A tryptophan on a helix of the target, an ABM domain-containing protein from Actinomycetes, is the most distinctive residue of the site examined here. Around it lie other helical residues, a patch of strand and a proline-rich N-terminal loop. The binder is a 65-residue miniprotein with three helices. All structures and binding outcomes described here are computed predictions, and none comes from an assay.

Target sequence: MTNSTSAAVPNTPVVPDVDVPVTVINTMSVPAAQRDLFLQRWRDSAQYMAAAPGFRRTRMFQAVGEAAEAVFVNVGDWDSGTSLRNALGTPEWRELTLRIQNDLDLTARPMIYHLALELAPGDVLSR

Starting binder sequence: SEKNMTTINSLLWHIEVGETDEEVARSQGEDVLKLLKKKGASEEELQYVREQVDEIAKAIAAANQ

Folding the sequences together gives this model.
Amino acid sequence: MTNSTSAAVPNTPVVPDVDVPVTVINTMSVPAAQRDLFLQRWRDSAQYMAAAPGFRRTRMFQAVGEAAEAVFVNVGDWDSGTSLRNALGTPEWRELTLRIQNDLDLTARPMIYHLALELAPGDVLSR
Amino acid sequence: SEKNMTTINSLLWHIEVGETDEEVARSQGEDVLKLLKKKGASEEELQYVREQVDEIAKAIAAANQ
């Protein structure tokens, strides 16, 4: 997205065309009754992603507890913004996306991130 | 509604992130409209989608020259 589209699509990030790793974090929910179908459909999307060039890993986290909605966070790692764009810009991904939306009452809020800070046991931050 | 707008923005995200061809983006916008009509989206919501797809498609065209 360029500056000429600043008012066009609120909260829609532009995928940077850079050679650095990116992470997609997608916060999702479905009615609790649809939890199993959601995970079944997402497996198809995950299997597609696993075969795409530049895919690194995806993890699906389900919120603990019971509620009327089942809540998930998916964390998907990619080699680059270009690899992500190439994977999402295919007829196969479009069909998978439409199928999930057609079959489920899914709410999803995806966003793309760069790693800004990482600290592991024993690390000492300099400066 | 807020839930409908969240779904709309997610679908538009997929078009904007992945598409590099103006006509393909417009075709995907038509598929999104068909889905939203079946799910009972209001005319205001459908018009918002048309406007956003047009802006995405124009941005793609501008990026291509």

The tryptophan is target W93. Binder helix 1 runs past it and along the strands, while helix 2 meets the target between R94 and L104. Every edit is to the binder, and each mutant is compared with the template, the best design up to that point.

## Mutant 1: V17I and L35A

Binder V17, in helix 1, rests against target V15 and L88 and forms a backbone hydrogen bond with R85. Binder L35, in helix 2, lies against target Q101 and N102. With V17I and L35A introduced, the predicted affinity falls, and the starting design remains the template.

The binder shifts on the target. I17 reaches target I112 but loses the bond to R85, and A35 only grazes L98, Q101 and N102. Shortening the leucine may deprive helix 2 of support, although the bulkier isoleucine could also be responsible.

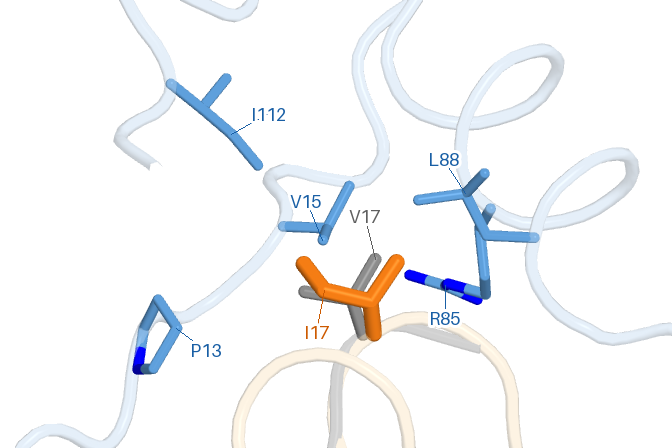
V17I near target V15, R85, L88 and I112, with the old side chain in gray, the new one in orange and target residues in blue. Each close-up shows one of several predicted models, with close polar atoms joined by dashes; the text follows the consensus of the predictions, so the two can differ.

## Mutant 2: L11E

Binder L11, in helix 1, leans on target Q101. In the L11E variant, predicted recognition of the target is far poorer, and the edit is dropped.

No reliable binding arrangement emerges, so there are no new contacts to interpret. Plausibly, a carboxylate is costly to shield from water in a space suited to leucine.

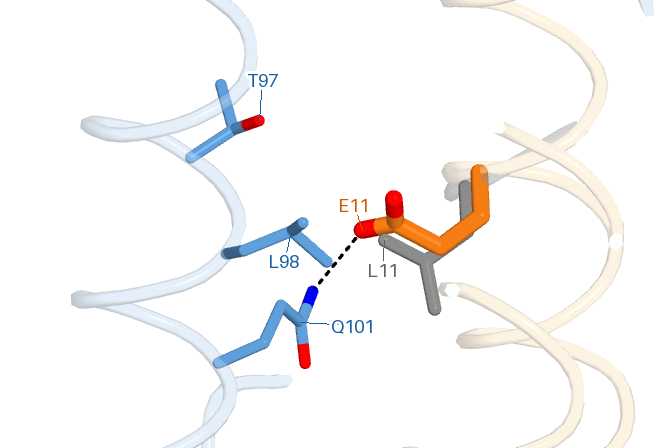
L11E beside target T97, L98 and Q101.

## Mutant 3: T6Q and W13L

In helix 1, binder T6 contacts target T107 and R109 and hydrogen-bonds to the latter. Binder W13 nestles among target P13, V24, L88, P110 and I112. The T6Q/W13L variant is predicted to be far less able to bind, and neither edit is kept.

Its position on the target is too uncertain to describe. Leucine probably cannot fill the hydrophobic hollow that the indole occupies, but glutamine may also disturb the fit at R109.

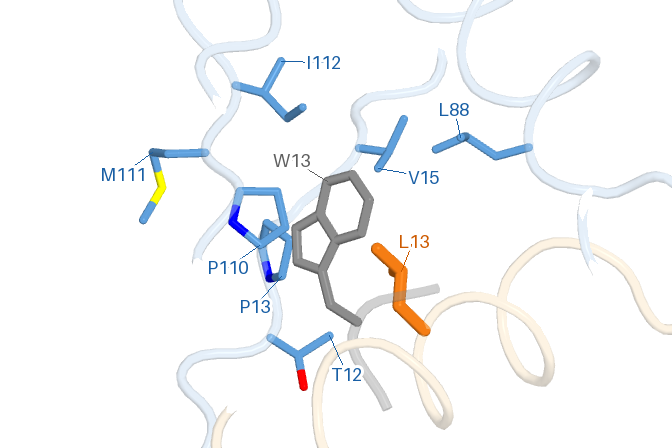
W13L among target P13, V15, L88, P110 and I112.

## Mutant 4: D31V

Binder D31, in helix 2, sits against target L98. The D31V variant's modelled grip is about as tight as before, so the template stands.

V31 still meets L98. Helix 1 gains contacts with the target's N-terminal loop while losing others with V24, A108 and I112. These changes may offset one another, and a nonpolar partner for L98 brings no evident advantage.

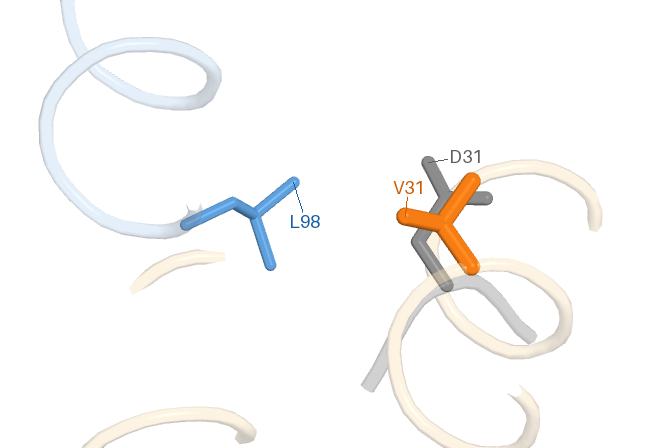
D31V next to target L98.

## Mutant 5: H14Q and E19A

Binder H14, in helix 1, hydrogen-bonds to target W93 and touches both W93 and T97. Binder E19, in the following loop, forms a salt bridge with target R94. With H14Q and E19A introduced, the computed affinity rises, and this mutant becomes the template.

Q14 preserves the bond to W93, A19 has no lasting target contact, and the backbone bond from binder V17 to target R85 disappears. Lost contacts do not readily explain a gain. An amide may fit beside W93 more easily than a ring, but neither edit can be credited separately.

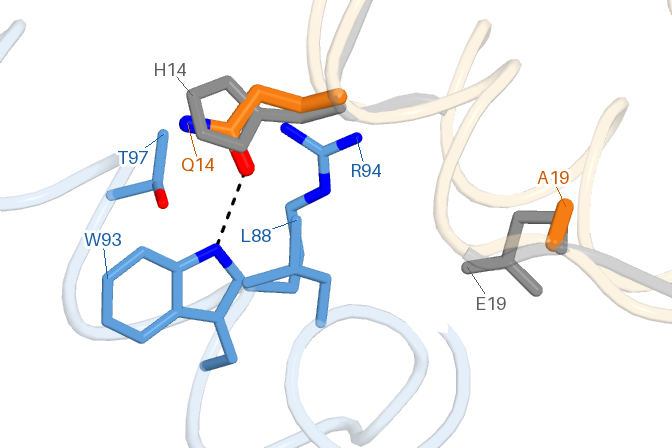
H14Q and E19A with target L88, W93, R94 and T97.

## Mutant 6: Q28W

Binder Q28, in helix 2, lies against target R94. In the Q28W variant, predicted recognition is better, and the edit joins the template.

W28 contacts the same arginine. A broad indole can cover more of an arginine side chain than glutamine can, and its aromatic face attracts the positive charge, which offers a likely explanation.

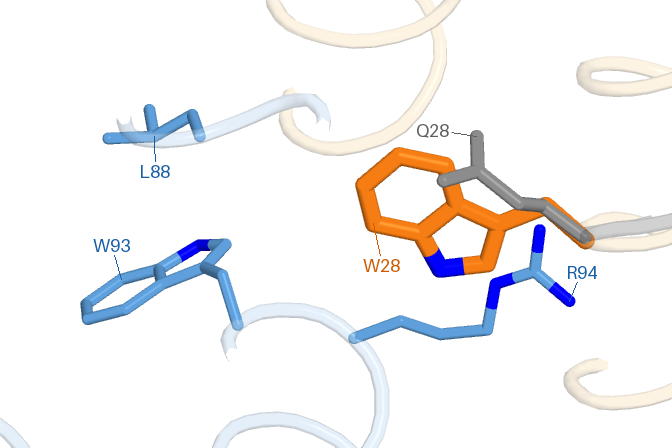
Q28W with target L88, W93 and R94.

## Mutant 7: K3F and A59N

Binder K3, early in helix 1, forms a salt bridge with target E69 in the template. Binder A59, in helix 3, has no regular partner on the target. The K3F/A59N variant is expected to bind about as well, and it is not adopted.

Neither new side chain engages the target consistently. The salt bridge therefore seems to contribute little, as is common for exposed ion pairs.

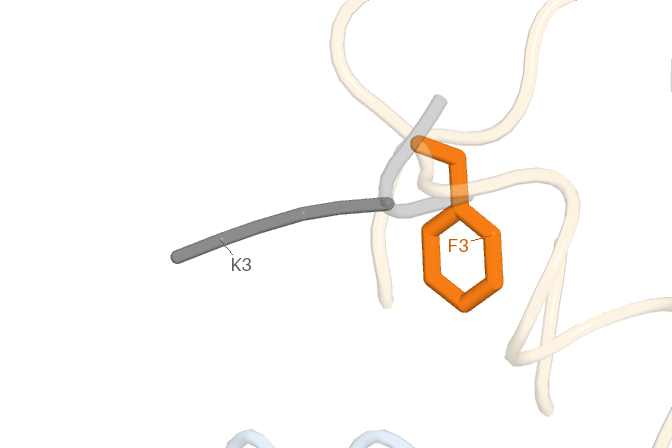
K3F, with the old binder laid onto the new pose and no target residue close enough to be drawn.

## Mutant 8: N9F

Binder N9, in helix 1, makes no persistent target contact. The N9F variant's predicted grip is essentially no tighter or looser than before, and asparagine stays.

F9 touches target S6, and binder S27 gains a backbone hydrogen bond with target R94. A small polar residue on a probably mobile terminus may offer the ring little to bury itself against.

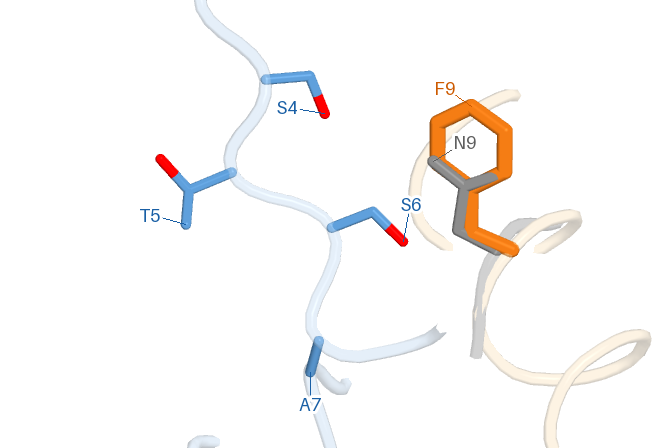
N9F near target S4, T5, S6 and A7.

## Mutant 9: Q52R

Binder Q52, in helix 3, has no stable hold on the target in this comparison. With Q52R introduced, the computed affinity holds roughly steady, and the template is unchanged.

R52 finds no regular partner either, so its charge probably remains in solvent.

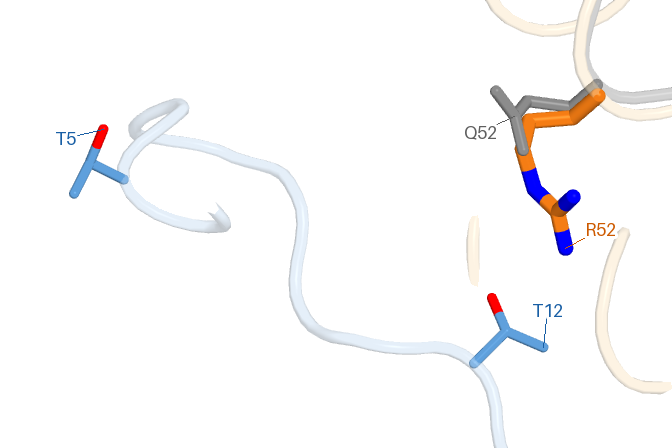
Q52R with target T5 and T12.

## Mutant 10: W28K

Binder W28, in helix 2, rests on target R94. In the W28K variant, modelled recognition is far poorer, so tryptophan is retained.

K28 hydrogen-bonds to the backbone of target L88 instead of lying against R94. It removes the aromatic surface and brings a positive charge near the arginine. The results at this position suggest that R94 welcomes an indole, tolerates a neutral amide and repels a cation.

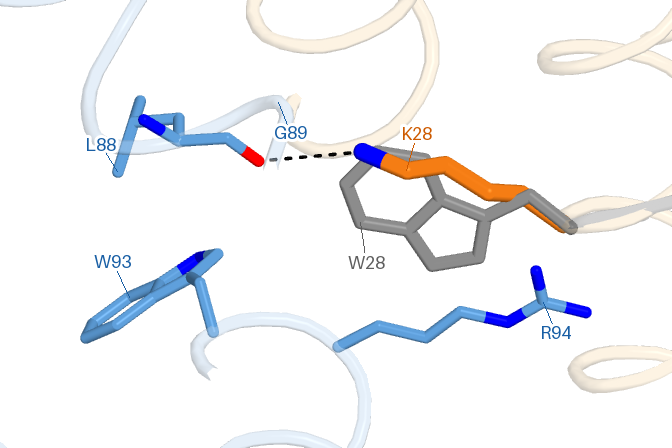
W28K with target L88, G89, W93 and R94.

## Mutant 11: S10D and W13Y

In helix 1, binder S10 touches target A108, while binder W13 fits among target V24, L88, P110 and I112. The S10D/W13Y variant is predicted to be far less able to bind, and both edits are discarded.

D10 stays against A108 and hydrogen-bonds to target Q101. Y13 meets T12 and P110 but loses V24, L88 and I112. As with leucine, a poorly filled hollow is a likely cause, although partly burying the aspartate could be costly too.

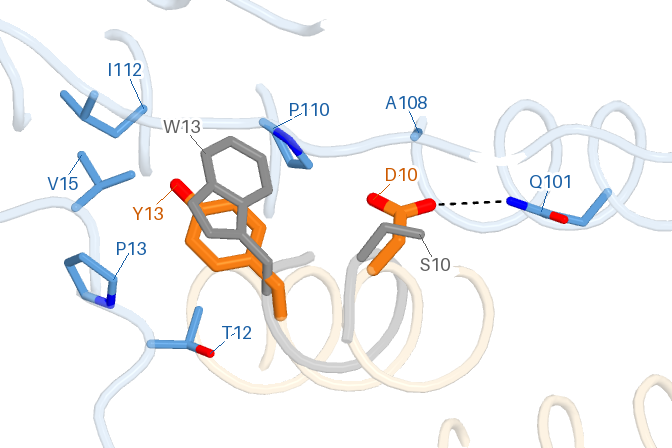
W13Y and S10D with target T12, P13, Q101, A108, P110 and I112.

## Mutant 12: S27D

Binder S27, in helix 2, hydrogen-bonds to target R94. The S27D variant's computed grip is much the same as before, and serine stays.

Despite their opposite charges, D27 only brushes R94. General electrostatic attraction may compensate for the lost bond, or that bond may matter little.

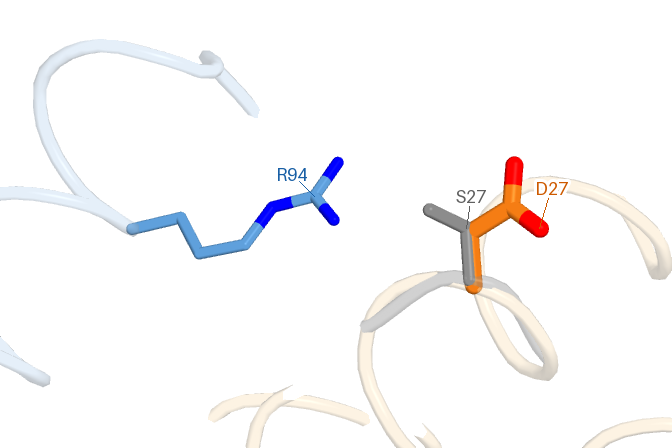
S27D beside target R94.

## Mutant 13: Y48I

Binder Y48, in helix 3, touches target P10 in the starting design but has no consistent contact in the template. With Y48I introduced, the predicted affinity hardly moves, and the edit is not carried forward.

I48 is similarly unengaged, which suggests that binding does not depend on this ring.

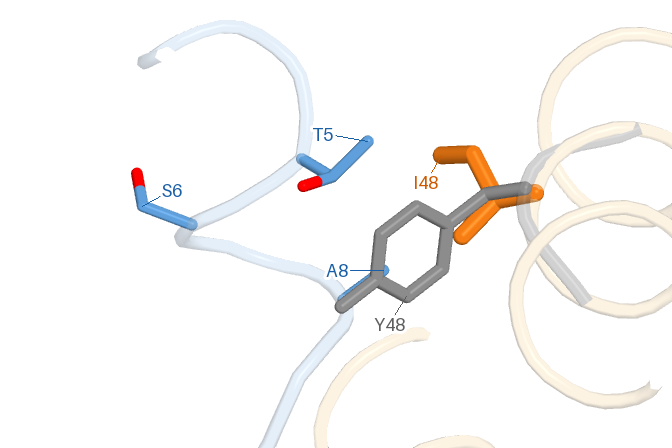
Y48I with target T5, S6 and A8.

## Mutant 14: A59K

Binder A59, in helix 3, makes no sustained contact with the target. In the A59K variant, predicted recognition is intact but no better, so alanine remains.

Like asparagine before it, lysine finds no lasting partner here, and the position appears to lie outside the interface.

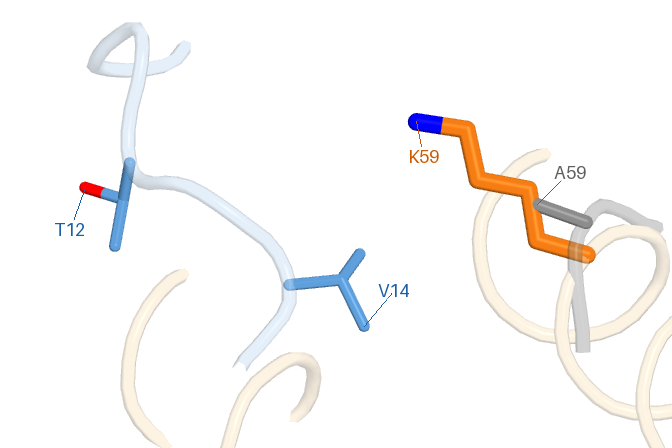
A59K with target T12 and V14.

## Mutant 15: Q14N

Binder Q14, in helix 1, hydrogen-bonds to target W93 and touches T97. The Q14N variant is predicted to be better able to bind, and it becomes the template.

N14 keeps the bond to W93 without leaning on T97, and binder S10 gains a hydrogen bond to target Q101. Histidine, glutamine and asparagine all bond to W93, so the advantage may lie in compactness, with the shorter amide letting helix 1 settle more comfortably.

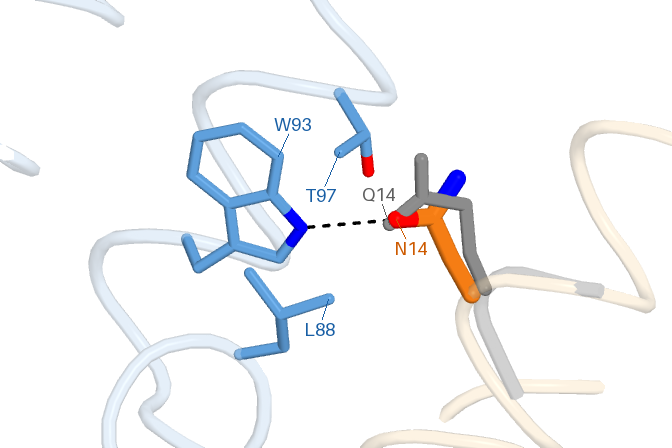
Q14N with target L88, W93 and T97.

## Mutant 16: L35Q and Y48H

Binder L35, in helix 2, spans target L98, Q101 and N102, while binder Y48, in helix 3, just grazes target V9. The L35Q/Y48H variant's modelled grip is looser than before, and the template is retained.

Q35 contacts L98 and N102 and hydrogen-bonds to the L98 backbone, but it loses Q101. H48 makes no regular contact. Binder E16 also leaves target V14, and binder K38 loses its bond to target N102. Because position 48 tolerates isoleucine, the loss of leucine's nonpolar bulk is the likelier cause, though it is not isolated.

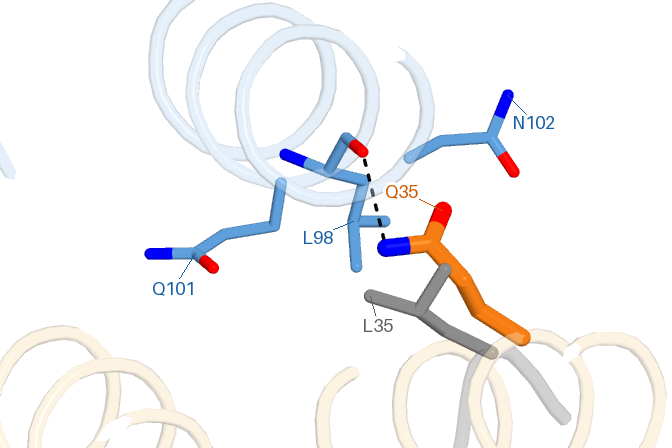
L35Q with target L98, Q101 and N102.

## The final design

The best design overall is mutant 15, which differs from the start by H14N, E19A and Q28W. Its interface is modelled with confidence, and its predicted binding is far better than that of the starting design.

Final binder sequence: SEKNMTTINSLLWNIEVGATDEEVARSWGEDVLKLLKKKGASEEELQYVREQVDEIAKAIAAANQ

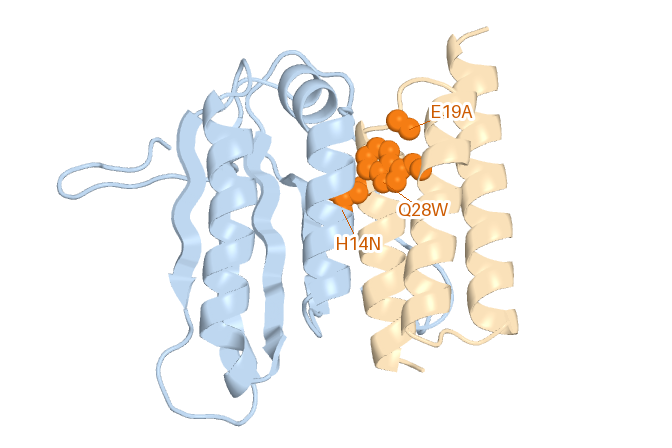
The final complex, with the target in pale blue, the binder in pale orange and the side chains that differ from the start as orange spheres.

## What the target wants

The predictions favor an interface carried by helices 1 and 2. Single edits support a short amide at binder position 14 to bond with target W93, tryptophan at 28 against target R94 and W93, and leucine at 11 against target Q101. Paired edits suggest, less conclusively, keeping W13 in the hollow formed by target V24, L88, P110 and I112, and L35 across target L98, Q101 and N102. Binder T6, T7, S10, K38 and K39 supply surrounding hydrogen bonds, though their individual worth is untested.

The predictions argue against glutamate at binder position 11, lysine at 28 and, more tentatively, smaller side chains at 13 or a small or polar one at 35. The substitutions tried at 3, 9, 27, 31 and in helix 3 bring no predicted gain. Overall, the modelled site appears to reward close nonpolar fit and compact, neutral hydrogen-bonding groups more than added charge.